# Sequence changes at a nanobody interface with a bacterial S24/S26 peptidase-family domain

The target is a Peptidase S24/S26A/S26B/S26C domain-containing protein from Bacteria.

Target sequence: MGDEHAYALEISGDSMQPLYREGDIVIVSPAAMPRRGDRVVVKTRDGEVLAKELVRMTPRTVDLRSLNPEYEDRQIPAAEVLWVARIIWATQ

Starting nanobody: QVQLQESGGGLVQAGGSLRLSCAASRSISNLIPMNWYRQPPGMQRELVATIWKGGDTLYADSVKGRFTISRDRARNTVYLQMNSLKPEDTGVYYCNAILMTPLSLSDYEYWGQGTQVTVSS

The predicted pose of the binder on its target:
């Protein structure tokens, strides 16, 4: 089932290193709810942008596993999350 | 710029039903996801339900099986059908939407003014 709208986001800063570097383009699909195991971009209401693996998404929390073992997993209260979108393609 | 306007709130007895509407001033095709929040008296605003463009939904545990989020793209409207209402469902209900823009990190979040729901026992 295709998502007819996909959005390109340019990575800024180093918060997603080493997997995604400044200037990398990720394509996200906002059409479907992200599922466990998806790579996702999460934007927080205070402006932080994260690329992580989704462990669990509930109305209370978004639980994220780091794609790089050097970085910590995150559990973010849903109230602090602006949006979560599934990554469908990225430059490498 | 998007304006969101809620309607359909009111006073209802426990066990009753209400249907909230959220009308958007422009197409909701790019407003993803669309959400309903509520703010109970003296408490913080909490997420009630989410609908994604593809139709997937997520509900707070406290409302699962009683509330249904839906949308009408032709009318640019999102609905919240609330059945089997309880006094703890009392609060101001807000419609919320996010506009994501291509090739940009600029996103816009839109909130309606809210509609009061009061459930008497």
């Amino acid at each position: 089932m295709g998502d007819e709208h996909a959005y390109a986001l340019e990575i800024s800063g180093d918060s997603m290193q080493p997997l995604y570097r400044e200037g990398d383009i990720v394509i996200v699909s906002p059409a479907a709810m992200p599922r466990r195991g998806d790579r996702v971009v999460v934007k927080t209401r205070d402006g932080e942008v994260l690329a992580k693996e989704l462990v669990r998404m509930t109305p209370r929390t978004v639980d994220l596993r780091s794609l790089n073992p050097e970085y910590e997993d995150r559990q973010i209260p849903a109230a602090e999350v602006l949006w979560v979108a599934r990554i469908i393609w990225a430059t490498q | 710029q998007v304006q969101l306007q809620e309607s359909g709130g009111g006073l209802v007895q426990a066990g009753g039903s209400l249907r909230l509407s959220c009308a958007a001033s422009r197409s909701i095709s790019n407003l993803i996801p669309m959400n309903w929040y509520r703010q109970p008296p003296g408490m913080q605003r909490e997420l009630v339900a989410t609908i994604w463009k593809g139709g997937d939904t997520l509900y707070a545990d406290s409302v699962k099986g009683r509330f249904t989020i839906s949308r009408d793209r032709a009318r640019n409207t999102v609905y919240l059908q609330m059945n089997s209402l309880k006094p703890e469902d009392t609060g101001v209900y807000y419609c919320n939407a996010i506009l994501m823009t291509p090739l940009s990190l600029s996103d816009y979040e839109y909130w309606g003014q809210g509609t009061q729901v009061t459930v008497s026992s």

Structures and outcomes alike are computed: each verdict condenses how a structure prediction model sees the interface, and none is a laboratory measurement. Residues are numbered sequentially along each chain.

## 1. L105→Y

The complex formed by the target and the binder bearing L105→Y is likely no different from the running best, which at this point is the starting nanobody. Binder L105, in CDR3, only grazes target K43. In the variant, the backbone of Y105 hydrogen-bonds to K43, while binder L58, in CDR2, loses its packing against target M33. The small gain and small loss may offset each other. The starting nanobody remains the running best.

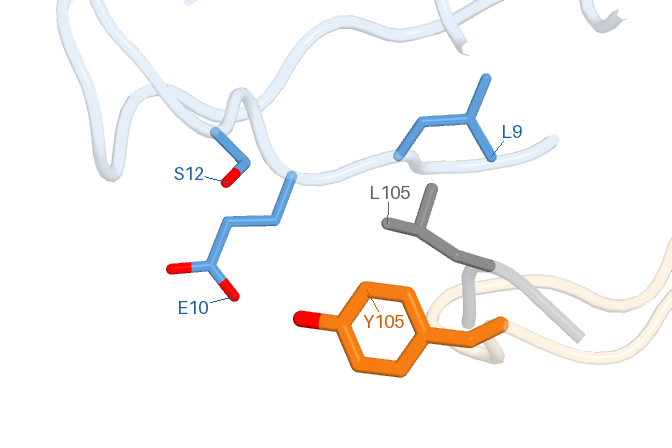
Close-up of L105→Y, with the old side chain in gray, the new one in orange and target residues L9, E10 and S12 in blue. Each close-up shows one of several predicted models, with close polar atoms joined by dashes; the text follows the consensus of the predictions, so the two can differ.

## 2. K53→Y

The K53→Y variant binds the target about equally, probably. Binder K53, in CDR2, hydrogen-bonds to target H5, packs against A31 and pairs with A31 backbone to backbone. Y53 keeps the backbone pairing and lies against both H5 and A31, but its side chain makes no hydrogen bond to H5. Contact with the tyrosine ring plausibly makes up for that lost polar contact. Elsewhere, the backbone of binder S29 gains a hydrogen bond to H5, and L58 again loses M33. The mutation is not carried forward.

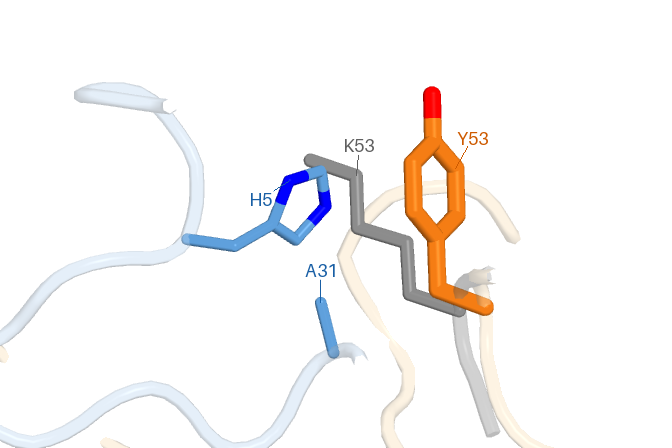
Close-up of K53→Y beside target residues H5 and A31.

## 3. L58→I, S104→T and L105→V

Together, L58→I, S104→T and L105→V appear to impair binding to the target, according to the prediction. Before the change, L58 packs against target M33, T58 and P59, whereas S104 lies at the margin of A8 and L9, and L105 at that of K43. The model finds no reliable placement for the three new side chains, so there are no new contacts to compare. L58 has the most to lose, and isoleucine's different shape may suit its site less well, but the mutations are not separated. The starting nanobody stays in place.

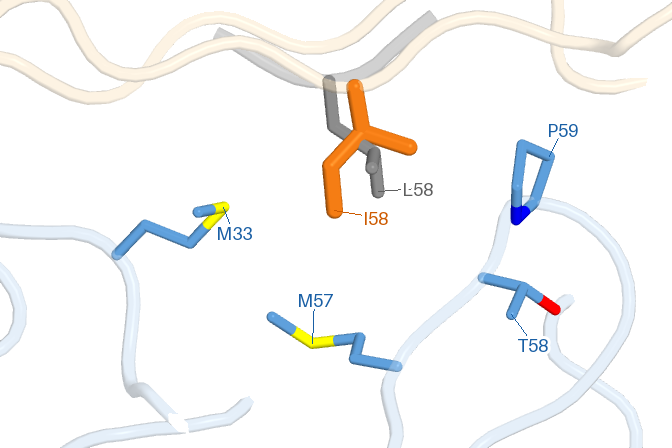
Close-up of L58→I with target residues M33, M57, T58 and P59.

## 4. L58→V and M100→Y

Here is the call for L58→V with M100→Y: predicted binding is down, by a large margin. Both mutations touch established contacts. L58 covers target M33, T58 and P59, while binder M100, in CDR3, packs against target Y7, P30 and W83. Neither replacement is placed with confidence. Tyrosine would bring a polar hydroxyl to a largely nonpolar site, and this may contribute, though the shorter valine could be equally responsible. The variant is set aside.

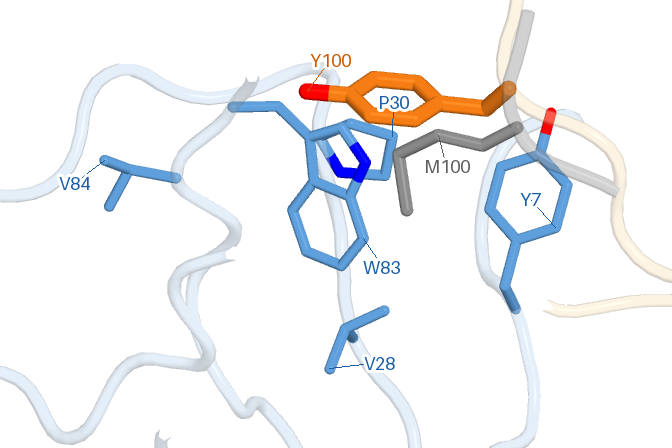
Close-up of M100→Y with target residues Y7, V28, P30, W83 and V84.

## 5. M100→F and L103→R

The sequence containing M100→F and L103→R is predicted to bind the target with unchanged tightness. F100 retains the contacts with target Y7, P30 and W83, adds V28 and A85, and forms a backbone hydrogen bond to Y7. At position 103, also in CDR3, leucine's backbone pairing with target A8 gives way to arginine packing against Y7 and A8. The nonpolar phenylalanine appears compatible with its surroundings, but the added contacts do not translate into a better prediction, and nothing in them shows why. The running best is unchanged.

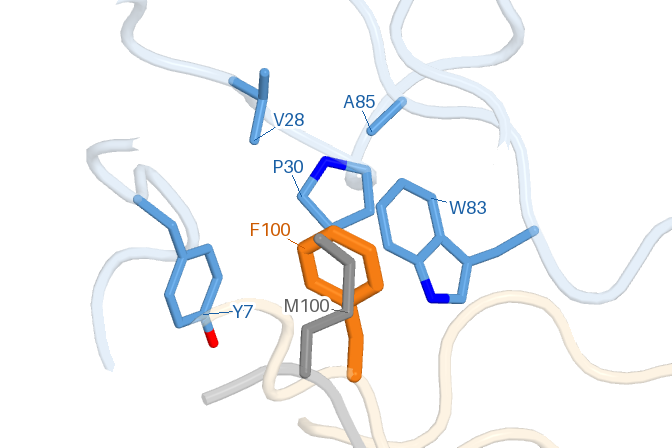
Close-up of M100→F with target residues Y7, V28, P30, W83 and A85.

## 6. I32→V, K53→R and D107→R

The complex formed by the target and the binder bearing I32→V, K53→R and D107→R is likely far looser than with the running best. Binder I32, in CDR1, packs against target P30, and K53 contacts H5 and A31. Binder D107, in CDR3, forms a salt bridge with target K43 and both hydrogen-bonds to and packs against W83. None of the replacements has a dependable predicted position. Arginine at 107 would set a positive charge near the positive K43, a likely source of repulsion, although the other two mutations may also contribute. The starting nanobody is kept.

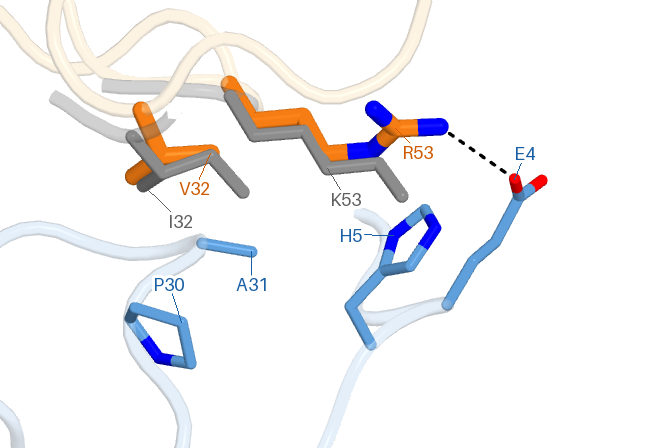
Close-up of I32→V and K53→R with target residues E4, H5, P30 and A31.

## 7. T101→P and L105→R

The variant with T101→P and L105→R binds the target worse, probably. Both original residues are peripheral: T101 skims target Y7, and L105 skims K43. The model does not settle on a pose for either replacement. Arginine at 105 would bring another positive charge towards K43, which may be unfavorable, but the contribution of proline cannot be separated from it. Neither mutation is retained.

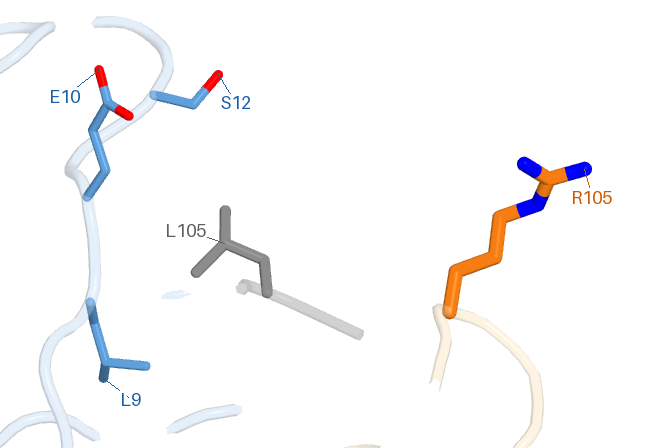
Close-up of L105→R, with the variant laid onto the earlier design's pose, near target residues L9, E10 and S12.

## 8. D107→Y

D107→Y appears to impair binding to the target, in the model's estimate. This variant tests position 107 alone. Aspartate forms a salt bridge with target K43 and makes polar and packing contacts with W83, whereas Y107 has no confident placement. A bulky side chain without a negative charge is plausibly a poor match for this site. The starting nanobody is still the running best.

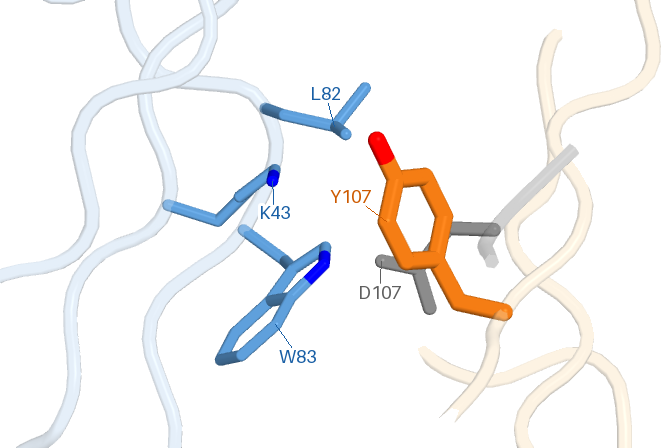
Close-up of D107→Y with target residues K43, L82 and W83.

## 9. N30→L, D56→E and D107→E

Here is the call for N30→L, D56→E and D107→E: predicted binding is down. Binder N30, in CDR1, lies at the edge of target H5. D56, in CDR2, forms a salt bridge with target R35, and its side chain hydrogen-bonds to the backbone of M33. D107 engages K43 and W83. Both glutamates preserve negative charge but are longer, and the model places none of the three new residues reliably. The contacts do not reveal which mutation matters. The variant is not adopted.

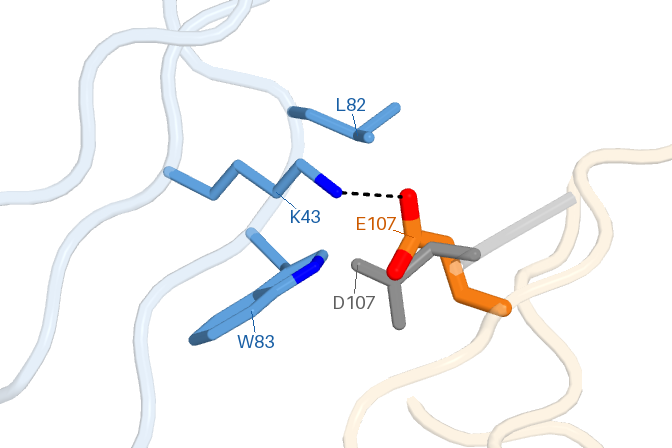
Close-up of D107→E with target residues K43, L82 and W83.

## 10. L58→M and D107→E

The sequence containing L58→M and D107→E is predicted to bind the target more tightly. M58 exchanges leucine's contact with target M33 for one with M57 while keeping T58 and P59. E107 preserves the salt bridge to K43 and the hydrogen bond and packing to W83, and adds packing against K43 and L82. I32 gains contacts with H5 and A31, although binder Y37 loses its hydrogen bond to R45 and D56 loses its bond to the M33 backbone. Longer side chains that keep the original nonpolar or acidic character may explain the gain, but the pair is not separated. This variant becomes the running best.

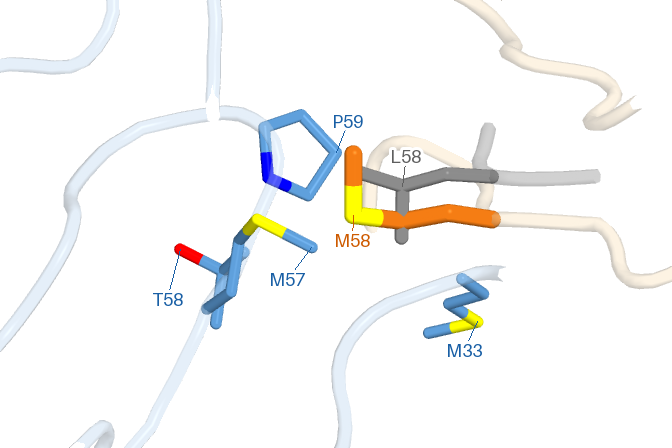
Close-up of L58→M with target residues M33, M57, T58 and P59.

## 11. N30→M, Y59→F and L103→F

The complex formed by the target and the binder bearing N30→M, Y59→F and L103→F is likely no different from the running best. In that design, N30 hydrogen-bonds to target H5 and packs against it; M30 merely brushes H5 and Y7. Positions 59 and 103 make only marginal contact with P59 and A8, respectively, before and after the change. Losing the polar contact at H5 seems to cost little in this combination. The design carrying M58 and E107 remains in place.

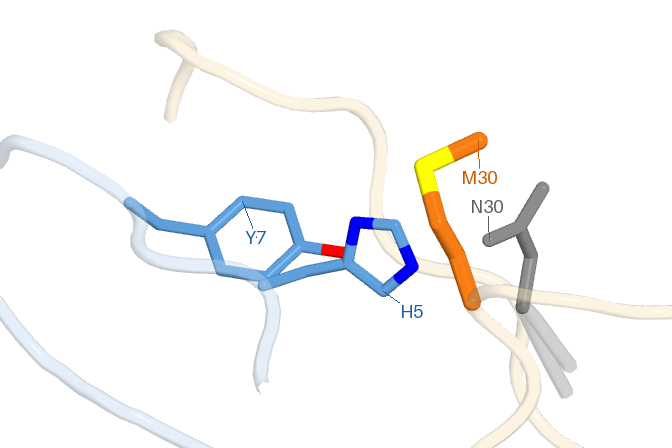
Close-up of N30→M with target residues H5 and Y7.

## 12. K53→G, L103→R and E107→A

The variant with K53→G, L103→R and E107→A binds the target about equally, probably. G53 gives up lysine's side-chain contacts with target H5 and A31 but keeps the backbone pairing with A31. R103 stays at the margin, near A8 and L9. A107 loses the salt bridge to K43 and the hydrogen bond to W83, leaving only light contact with L82 and W83. From these losses alone a drop in the prediction would be no surprise, so the contacts do not explain the level result. The running best does not change.

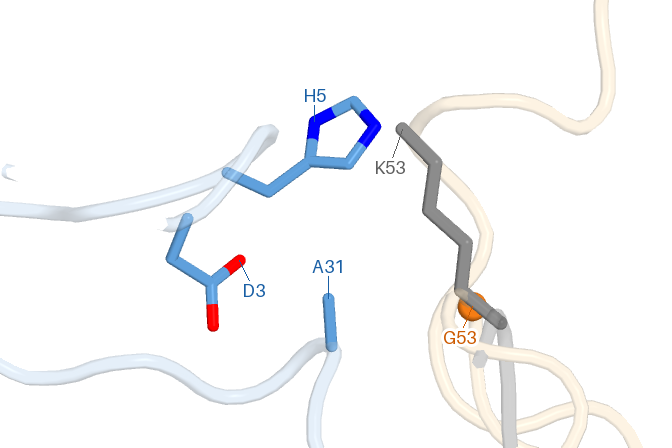
Close-up of K53→G with target residues D3, H5 and A31.

## 13. D56→R, T57→S and Y59→F

Together, D56→R, T57→S and Y59→F appear to impair binding to the target severely, as modelled. D56 packs against target M33 and forms a salt bridge with R35; T57 and Y59 are peripheral. No replacement is placed with confidence. Arginine at 56 would face R35 with like charge, a plausible cause of the loss, though the mutations are tested only together. The running best keeps D56.

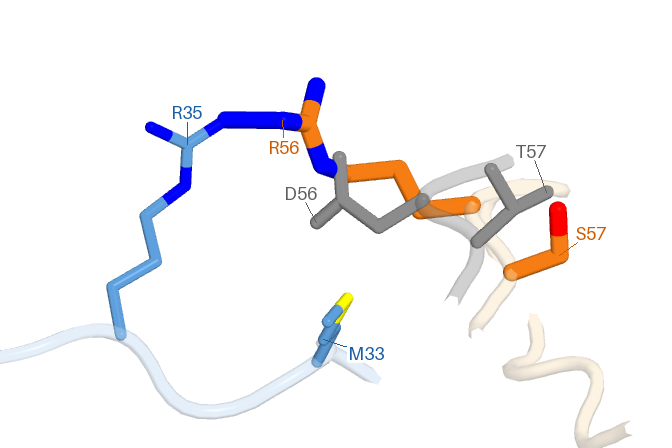
Close-up of D56→R and T57→S with target residues M33 and R35.

## 14. L105→F

Here is the call for L105→F: predicted binding is up. In the running best, L105 packs against target L9, V49 and W83, with a backbone hydrogen bond to K43. F105 keeps all of these and reaches I11, M16, V26 and V41 as well. The larger, wholly nonpolar ring probably suits this greasy pocket. Two backbone hydrogen bonds disappear, from S29 to H5 and from M100 to Y7, while L103 regains its pairing with A8. As the only mutation, L105→F accounts for the predicted gain, and it is carried forward.

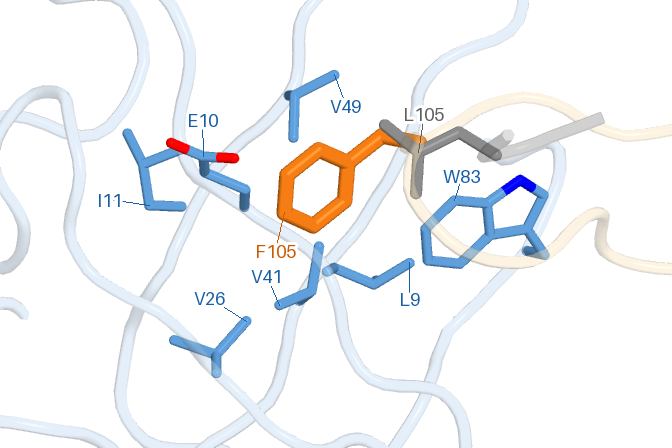
Close-up of L105→F with target residues L9, E10, I11, V26, V41, V49 and W83.

## 15. W52→I and I98→W

The sequence containing W52→I and I98→W is predicted to bind the target far more loosely. Binder W52, in CDR2, spreads over target A31, A32, M33, P34 and M57, while I98, in CDR3, packs against L82 and W83. Neither new side chain has a trustworthy pose. Isoleucine cannot supply tryptophan's broad aromatic surface, which may matter here, but the bulky tryptophan at 98 could also be at fault. Both original residues are kept.

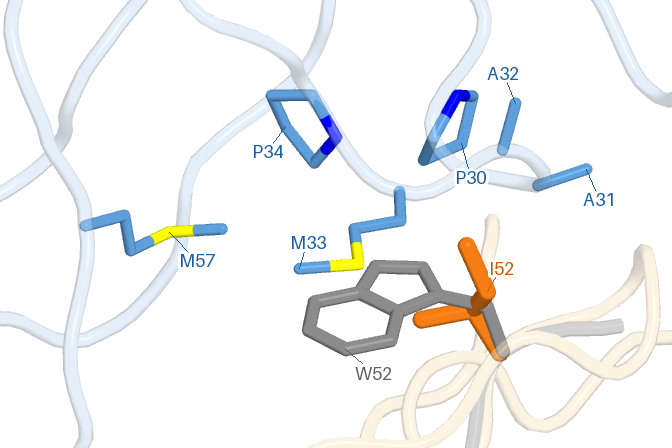
Close-up of W52→I, with the variant laid onto the earlier design's pose, near target residues P30, A31, A32, M33, P34 and M57.

## 16. W52→M, M58→L and Y59→M

The complex formed by the target and the binder bearing W52→M, M58→L and Y59→M is likely far looser than with the running best. W52 again gives up its broad contact with target A31 through P34 and M57. M58 had packed against M57, T58 and P59, and Y59 had skimmed P59. The new side chains lack a clear predicted arrangement. Loss of the large aromatic surface at 52 is a reasonable suspect, not an isolated cause. The running best stands.

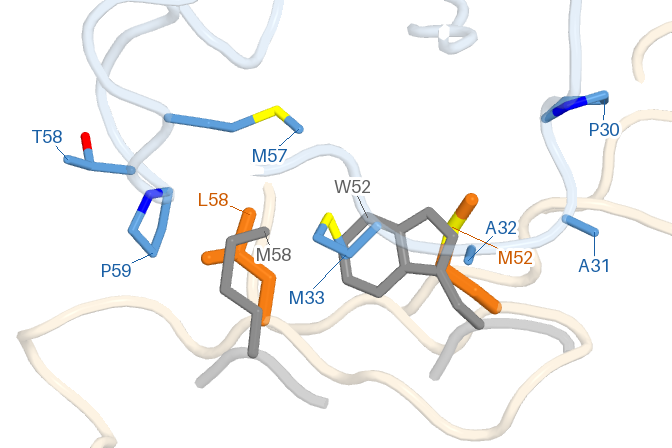
Close-up of W52→M and M58→L with target residues P30, A31, A32, M33, M57, T58 and P59.

## 17. G54→K, I98→V and L103→V

The variant with G54→K, I98→V and L103→V binds the target about equally, probably. K54 packs against target E4, A31 and A32 and pairs with the A31 backbone. V98 keeps L82 but loses W83, and V103 has no lasting contact. F105 also withdraws from I11, M16 and V41. New contacts around CDR2 may therefore be balanced by losses in CDR3. None of the three mutations is adopted.

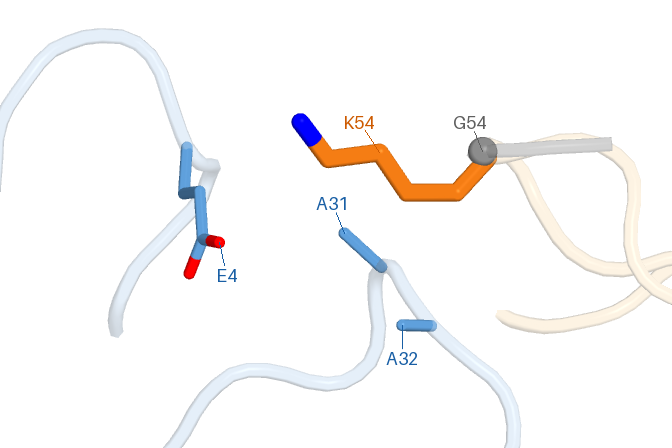
Close-up of G54→K with target residues E4, A31 and A32.

## 18. P33→N, K53→G and M100→F

Together, P33→N, K53→G and M100→F appear to improve binding to the target greatly, by the model's reckoning. Position 33, in CDR1, has no steady target contact before or after. G53 loses lysine's side-chain contacts with D3, H5 and A31 but pairs through its backbone with both D3 and A31, and binder R71 gains a salt bridge with D3. F100 keeps Y7, P30 and W83, adding L9 and V28 while losing A85. Closer backbone contact and a nonpolar aromatic ring may both help, but the three mutations are not separated. This variant becomes the running best.

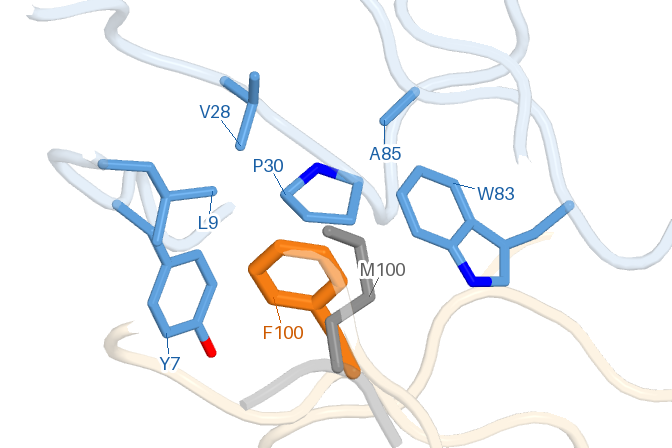
Close-up of M100→F with target residues Y7, L9, V28, P30, W83 and A85.

## The overall best and what the target favors

The last variant is the overall best, predicted to bind far better than the starting nanobody. It carries P33→N, K53→G, L58→M, M100→F, L105→F and D107→E.

Final nanobody: QVQLQESGGGLVQAGGSLRLSCAASRSISNLINMNWYRQPPGMQRELVATIWGGGDTMYADSVKGRFTISRDRARNTVYLQMNSLKPEDTGVYYCNAILFTPLSFSEYEYWGQGTQVTVSS

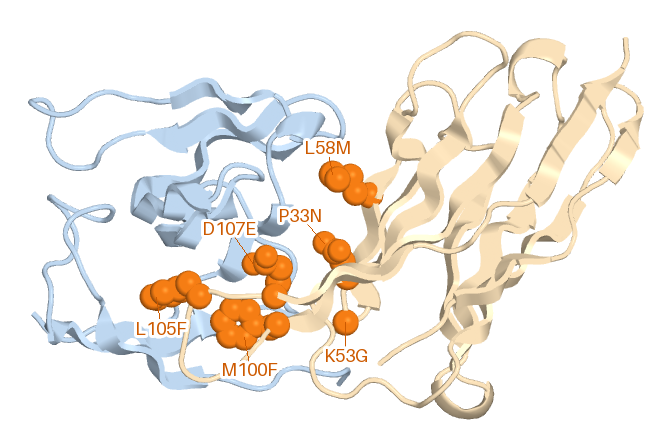
The whole final complex, with the target in pale blue, the binder in pale orange and the side chains that differ from the start as orange spheres.

The predictions favor a binder that fills the target's nonpolar surfaces and matches its charges. Position 105 offers the clearest lesson: phenylalanine improves the prediction on its own, reaching a pocket lined by L9, I11, V26, V41 and V49. Tyrosine is neutral in the earlier background, while valine and arginine appear only in losing combinations. At position 100, phenylalanine seems to suit the surface around Y7, P30 and W83, though its benefit is never isolated; tyrosine occurs only in a pair predicted to be far worse.

In CDR2, the predictions favor keeping tryptophan at 52, since both combinations that replace it fare far worse. Methionine at 58 belongs to the improved designs, but its own effect is unproven. Position 53 can rely on its backbone: glycine is present in the best design, and tyrosine is neutral.

Charge deserves equal care. Aspartate at 56 can pair with target R35, and an acid at 107 with K43. Arginine at either position appears only in combinations predicted to be far worse, and tyrosine at 107 is unfavorable by itself. Glutamate at 107 occurs in both an improved pair and a losing trio, and alanine is tolerated there in one combination, so the acid is not strictly essential. Position 103 seems permissive, with arginine, phenylalanine and valine all appearing in neutral variants. The course the predictions favor is to preserve W52 and D56, keep an acid at 107, place phenylalanine at 105, and avoid adding positive charge near K43 or R35.